# Nanobody substitutions against an Enterococcaceae cytoplasmic protein

A loop tyrosine was the most distinctive residue of this site on the target, a cytoplasmic protein from Enterococcaceae. It shared the surface with an aspartate and an aromatic stretch near the C-terminus.

Target sequence: MEKIYADAHKYSIYNKELLKNSGLCGCFYCGAIFNYERIQSWIDGEPDQTALCPSCGIDSVIPQGSQYTLSDEFLRKMNEVWFLN

Starting nanobody (VHH): EVQLVESGGGLVQAGGSLRLSCAASGFTDSINQMYWYRQAPGKQRVVVASITSLGFTVYSNSVKGRFTISRDNAKNTVYLQMNSLKPEDTAVYYCARADSVKGIPDFHWGQGTQVTVSS

Modelled complex:
């Protein structure tokens, strides 16, 4: 697994502050891209809450990262890496 | 054919413990992202816990500190250890697995197992 996809996945858990600071968010399960303000549901936890995608409800939401561009192509590759059966 | 088979549900007194199991079969890869959901009477099905293929876990606030999700890759099985059970934990518990087939979401559910916590 390429390092960039493993690193981006780490941002999909306990990520409320990361997503808030990013503003732009993407779901690598369903491919939706949206603003932080669209997120209505969270898994409460420590050290932080984990976002649920406002489109599909899955905890696969990541922020814009310094090492990648949050794009349809990037989300599709993340989907292949983490969910392809 | 892919299958998720839950077991371990039942009737238990408040303060007690149960261990749920979810055996996965028919999948070509190791355990992907796996979930436990629950649906209480008259309520929507909600996520309780999740675990990634690398073992990262997330818990809902209502169960954190009491429930533990874990996996055994050799058995393709995911567990939910439920301790300090409360009547409000009464629900049908569903195992679920998030997959993708050629980039298209392919989410799988188990049949569910009833957990009833008496006061």
């Amino acid at each position: 697994m390429e390092k960039i996809y493993a690193d981006a996945h780490k941002y999909s858990i306990y990520n409320k502050e990361l997503l808030k600071n990013s503003g732009l968010c993407g779901c690598f399960y369903c491919g939706a891209i949206f603003n932080y303000e669209r997120i209505q549901s969270w898994i409460d936890g420590e050290p932080d809450q984990t976002a649920l995608c406002p489109s599909c409800g899955i905890d696969s939401v990541i922020p814009q990262g310094s090492q990648y561009t949050l794009s349809d192509e990037f989300l599709r590759k993340m989907n292949e890496v983490w969910f392809l059966n | 054919e892919v299958q998720l088979v839950e077991s371990g549900g039942g009737l238990v007194q408040a303060g007690g413990s149960l261990r749920l199991s979810c055996a996965a079969s028919g999948f070509t890869d190791s355990i992907n992202q796996m979930y436990w959901y629950r649906q209480a009477p008259g309520k929507q099905r909600v996520v309780v816990a999740s675990i990634t293929s690398l073992g990262f876990t997330v818990y809902s606030n209502s169960v954190k500190g009491r429930f533990t999700i874990s996996r055994d890759n050799a058995k393709n099985t995911v567990y939910l250890q439920m301790n300090s059970l409360k009547p409000e934990d009464t629900a049908v518990y569903y195992c679920a697995r998030a997959d993708s087939v050629k980039g298209i979401p392919d989410f799988h559910w188990g049949q569910g197992t009833q957990v009833t916590v008496s006061s």

All structures and effects described here came from computation, and none from experiment. Numbering is sequential along each chain, not an antibody scheme.

In the starting design, the binder's CDR3 met target Tyr29 and Phe83, while binder Gln33, Tyr35 and Ser50 hydrogen-bonded to target Asp59. Each step made one substitution in the parent, the best design up to that point, and was compared with it.

## 1. Pro105 to Ile

Changing Pro105 to Ile in CDR3 gave a poorer predicted binder. The proline had rested against target Tyr29. The variant could not be placed reliably, so its contacts were unknown, and the starting design remained the parent.

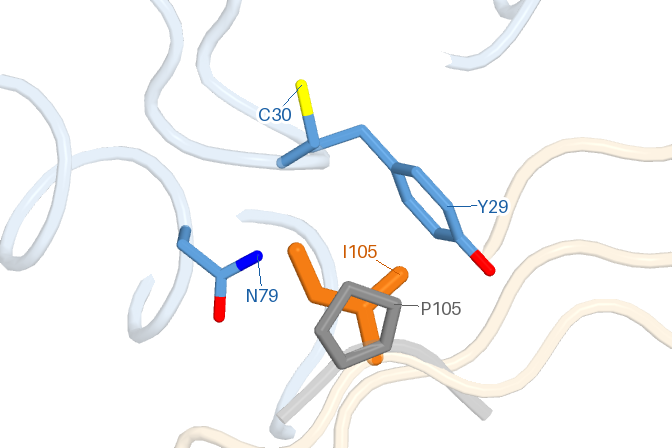
Pro105 to Ile, with the old side chain gray, the new one orange, and target Tyr29, Cys30 and Asn79 blue. Throughout, dashed lines are the polar contacts of just the one model drawn; only those that persist from model to model count as bonds in the text.

## 2. Ser100 to Arg

Ser100 to Arg, also in CDR3, was predicted to impair binding and was dropped. The serine had hydrogen-bonded to target Asn79, paired its backbone with those of Phe83 and Asn85, and touched Phe83 and Leu84. No dependable binding geometry emerged with arginine, which was perhaps too long for so closely fitted a position.

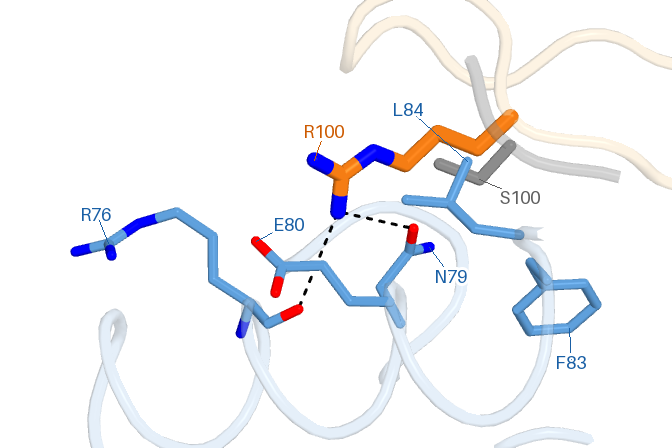
Ser100 to Arg, with target Asn79, Phe83 and Leu84 among the residues shown.

## 3. Ser53 to Arg

With Ser53 to Arg in CDR2, the modelled interaction got stronger, and the variant became the parent. Serine had only grazed target Trp82, whereas arginine lay against it and hydrogen-bonded to its backbone. That longer reach apparently outweighed a lost contact between binder Val58 and target Thr50.

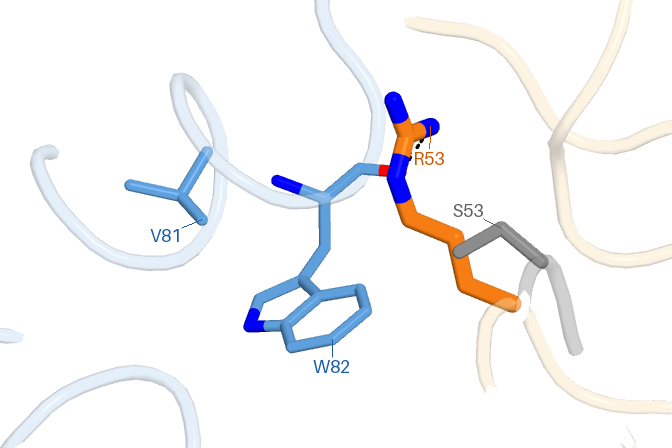
Ser53 to Arg, with target Val81 and Trp82.

## 4. Asp106 to Arg

Asp106 to Arg in CDR3 left predicted binding essentially unchanged and was not kept. Both residues bonded to target Tyr29 through their own backbone, which may explain why reversing the charge mattered little. Elsewhere, binder Arg97 gained a hydrogen bond to target Asn85, and binder Phe107 stopped leaning on Tyr29.

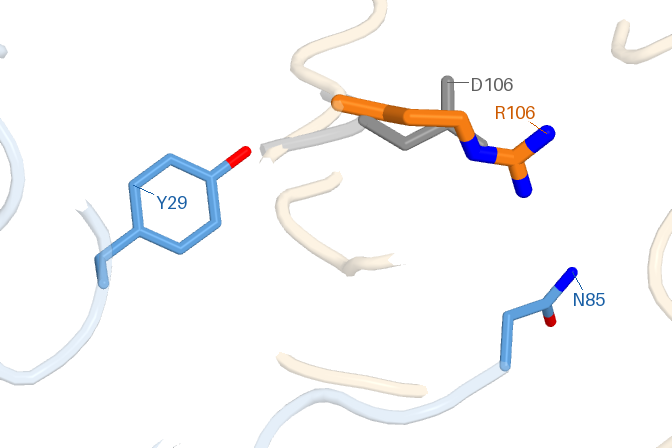
Asp106 to Arg, with target Tyr29 and Asn85.

## 5. Phe107 to Gln

The CDR3 variant Phe107 to Gln was predicted to bind far worse, so the parent stood. Phenylalanine had lain against target Tyr29 and Ile58, with a backbone hydrogen bond to the tyrosine. The variant's position on the target was uncertain, but a polar amide was probably a poor substitute for a ring on this hydrophobic patch.

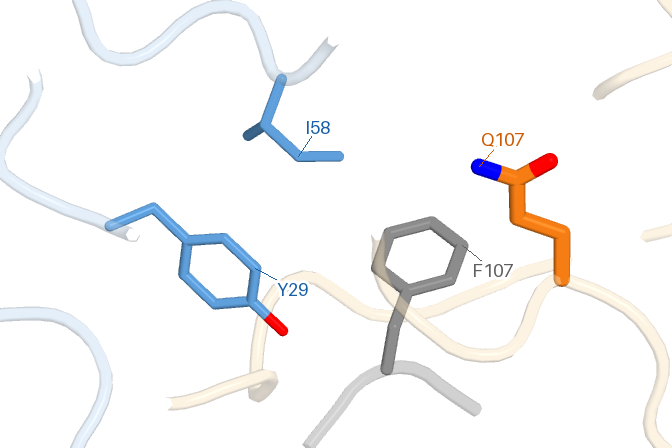
Phe107 to Gln, with the variant laid onto the parent's pose beside target Tyr29 and Ile58.

## 6. Asp29 to Ser

In CDR1, Asp29 to Ser was predicted to improve binding and was carried forward. Serine kept the backbone hydrogen bond to target Asn85 and also settled against that residue. Asn85 ended the modelled chain, so removing a negative charge near its terminal carboxylate may have helped.

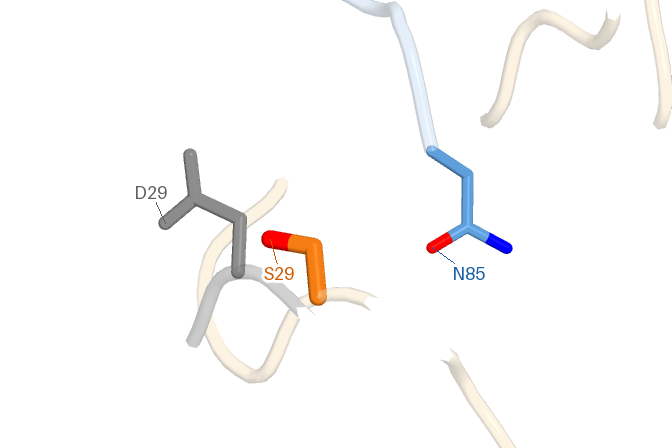
Asp29 to Ser, with target Asn85.

## 7. Asp106 to Val

Asp106 to Val weakened the modelled interaction and was set aside. The backbone bond to target Tyr29 survived, and binder Arg97 and Asp99 gained hydrogen bonds to target Asn85, so the contacts did not explain the decline. Since arginine had been tolerated, valine's branched, nonpolar side chain was a likelier cause than the loss of the acid.

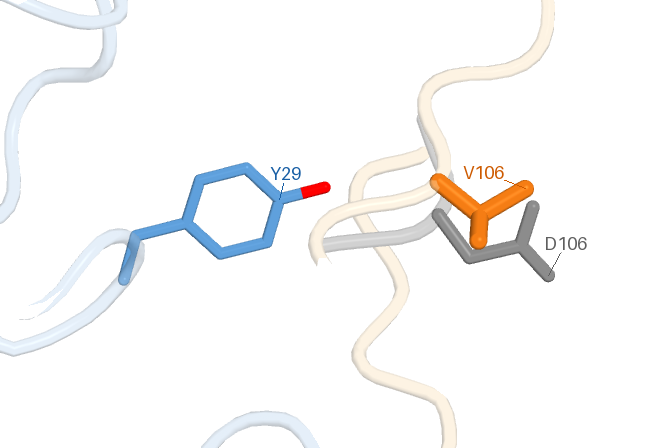
Asp106 to Val, with target Tyr29.

## 8. Arg53 to His

Arg53 to His made a much poorer predicted binder, and arginine stayed. In the current parent, it hydrogen-bonded to the backbones of target Val81 and Leu84 and lay across Trp82 and Phe83. Histidine kept only the Trp82 contact, presumably being too short to reach those backbone groups. Binder Asn32 also lost its hold on Phe83, although binder Ile31 now touched both aromatic residues.

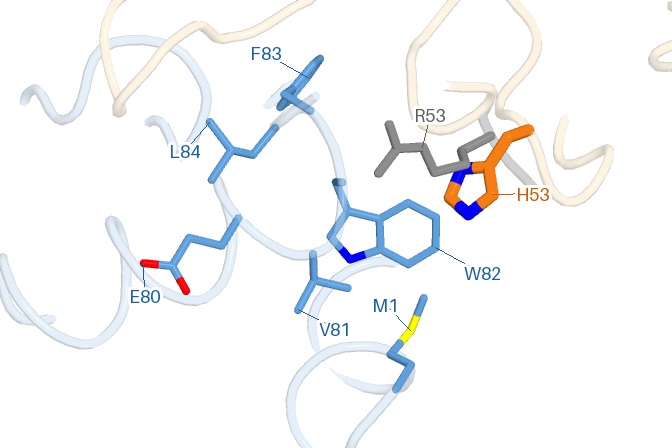
Arg53 to His, with target Met1 and Glu80 through Leu84.

## 9. Ser50 to Arg

Ser50 to Arg in CDR2 was predicted to boost binding greatly, giving a new parent. A hydrogen bond to target Asp59 became a salt bridge, and binder Phe56 came into contact with target Trp82. Pairing the target's carboxylate with a positive charge was probably the main benefit.

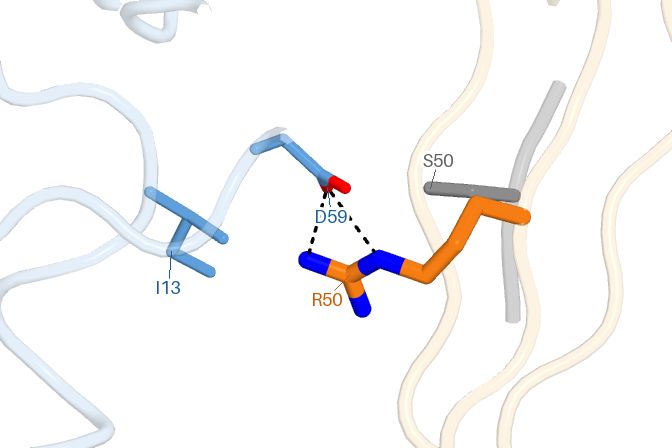
Ser50 to Arg, with target Ile13 and Asp59.

## 10. Pro105 to Val

Pro105 to Val was predicted to diminish binding and was not retained. Valine touched target Tyr29 and Cys30 just as proline had, so the contacts offered no explanation. Given that isoleucine had also fared worse, proline's ring may have held CDR3 in a favorable shape.

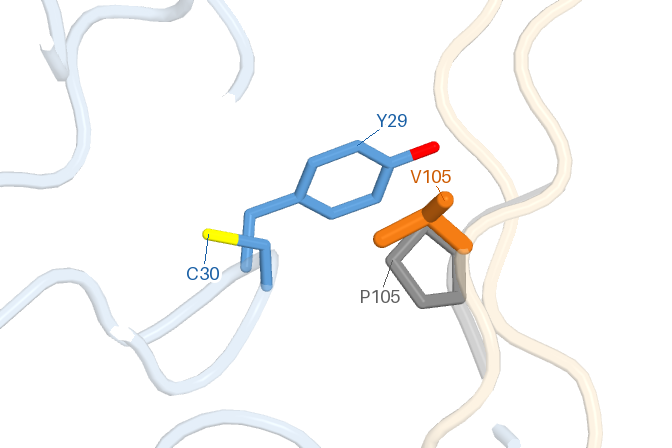
Pro105 to Val, with target Tyr29 and Cys30.

## 11. Gln33 to Lys

The modelled interaction got much weaker with Gln33 to Lys in CDR1, and glutamine was kept. In this parent, glutamine simply touched target Phe83. Lysine preserved that contact and added a salt bridge to target Asp59 and a hydrogen bond to its backbone, gains at odds with the outcome. Possibly a second positive charge was costly to bury where binder Arg50 already served Asp59.

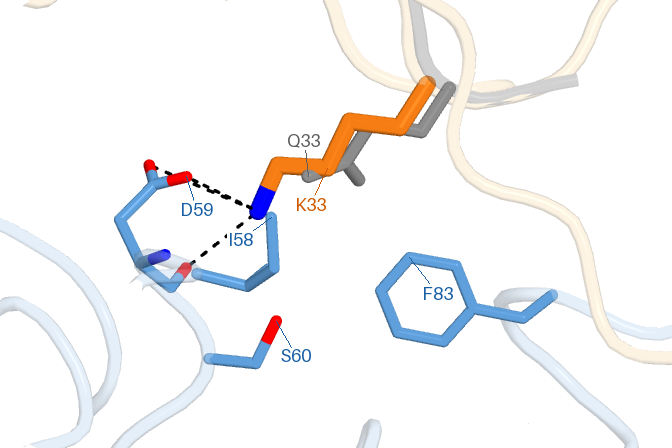
Gln33 to Lys, with target Ile58, Asp59, Ser60 and Phe83.

## 12. Arg53 to Pro

Arg53 to Pro was predicted to impair binding severely and was discarded. Arginine's bonds to the target backbone and its contacts with Trp82 and Phe83 gave way to contact with Leu84 alone. Binder Asn32 and Leu54 also stopped resting on target Phe83 and Met1, respectively. As with histidine, the loss of a long hydrogen-bond donor was the likely cause.

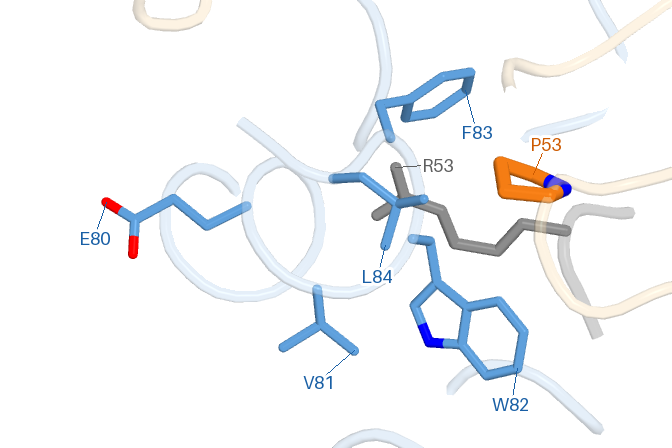
Arg53 to Pro, with target Glu80 through Leu84.

## 13. Ala98 to Leu

Ala98 to Leu in CDR3 yielded a far poorer predicted binder, leaving the parent in place. Alanine had nestled against target Tyr29 and Phe83, while leucine met Tyr29 and Ile58. Some CDR2 contacts appeared, but in CDR1, Ser29 lost its backbone bond to target Asn85, and Asn32 and Tyr35 lost their packing against target Phe83 and Ile58. The added bulk seemed to disturb the surrounding fit.

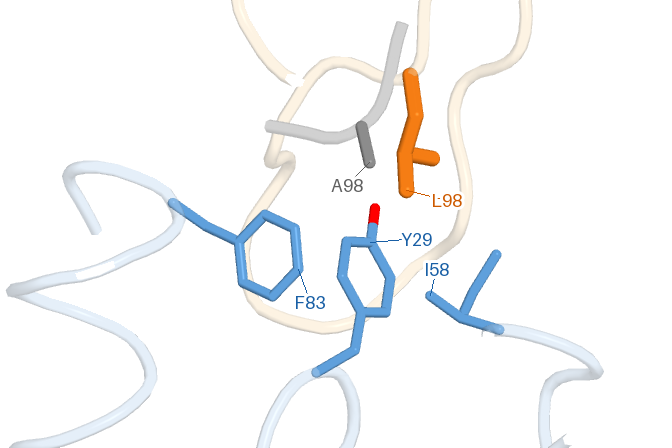
Ala98 to Leu, with target Tyr29, Ile58 and Phe83.

## 14. Ala98 to Pro

With Ala98 to Pro, the nanobody was predicted to bind much worse, and alanine stayed. Proline likewise traded target Phe83 for Ile58, and the binder shifted on the target. New contacts formed, including a hydrogen bond from binder Gln33 to target Asp59, but binder Asn32 let go of Phe83 and Ser29 lost its backbone bond to target Asn85. The ring probably did not fit alanine's space.

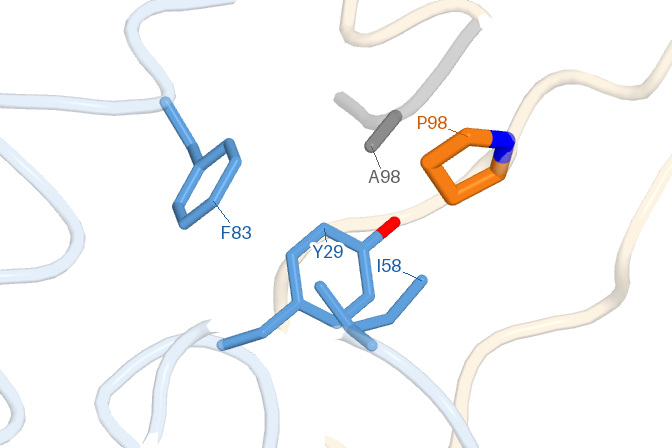
Ala98 to Pro, with target Tyr29, Ile58 and Phe83.

## 15. Phe27 to Pro

Phe27 to Pro in CDR1 made no clear difference to predicted binding and was not adopted. Phenylalanine had merely brushed target Asn85, and proline made no consistent contact, suggesting a peripheral position. Binder Ser29 lost its backbone bond to Asn85 and Arg53 its packing against target Trp82 and Phe83, without evident cost.

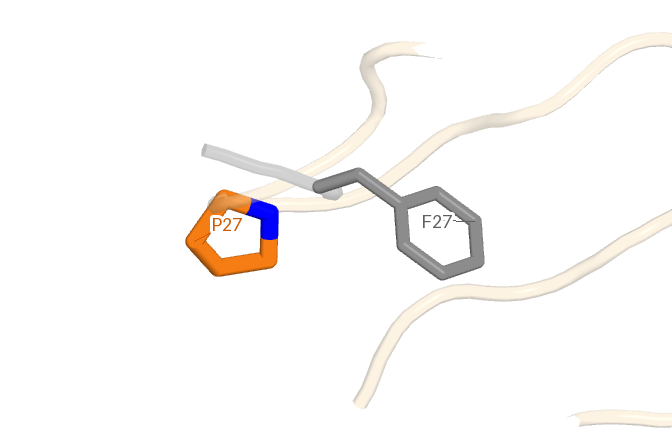
Phe27 to Pro, with the parent laid onto the new pose and no target residue near enough to draw.

## 16. Ala98 to Ile

Ala98 to Ile sharply weakened the modelled interaction and was rejected. Isoleucine touched target Tyr29 and Ile58 but not Phe83. Binder Ser29 lost its backbone bond to target Asn85, and binder Leu54 and Pro105 parted from target Met1 and Cys30. Every larger residue tried here had given up Phe83, which suggested room for little more than a methyl group.

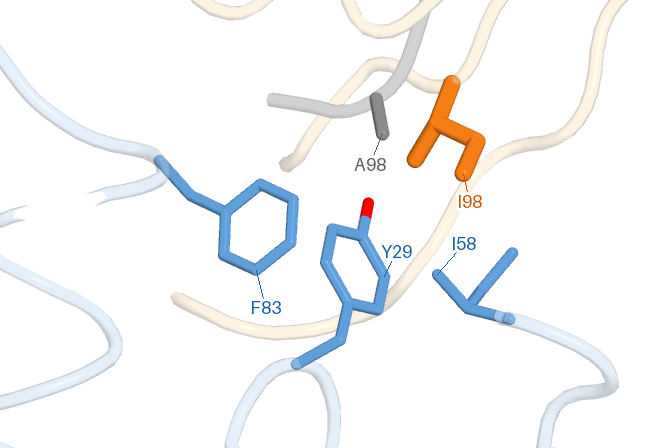
Ala98 to Ile, with target Tyr29, Ile58 and Phe83.

## The best design and what the predictions favored

The best design, from step 9, combined Ser53 to Arg, Asp29 to Ser and Ser50 to Arg. It was predicted to bind far better than the start, with a confidently modelled interface.

Final sequence: EVQLVESGGGLVQAGGSLRLSCAASGFTSSINQMYWYRQAPGKQRVVVARITRLGFTVYSNSVKGRFTISRDNAKNTVYLQMNSLKPEDTAVYYCARADSVKGIPDFHWGQGTQVTVSS

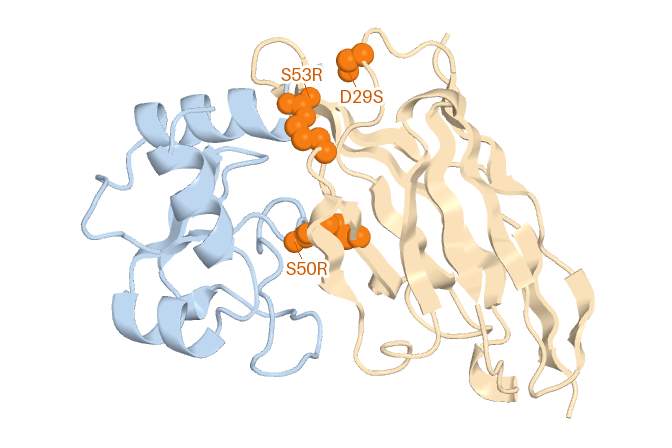
The final complex, with the target pale blue, the binder pale orange, and the substituted side chains Ser29, Arg50 and Arg53 as orange spheres.

The predictions favored long, positive side chains in CDR2: Arg50 to pair with target Asp59, and Arg53 to reach the target backbone around Trp82. In CDR3, they favored rigid Pro105 and aromatic Phe107 against target Tyr29, and small Ala98 and Ser100 beside target Phe83. At binder position 29, neutral serine suited the target's C-terminus better than aspartate.

They argued against extra bulk at binder positions 98 and 100, shorter residues at 53, beta-branched residues at 105 and 106, a polar replacement at 107, and lysine at 33 alongside Arg50. Extra hydrogen bonds or salt bridges did not by themselves make a better predicted binder.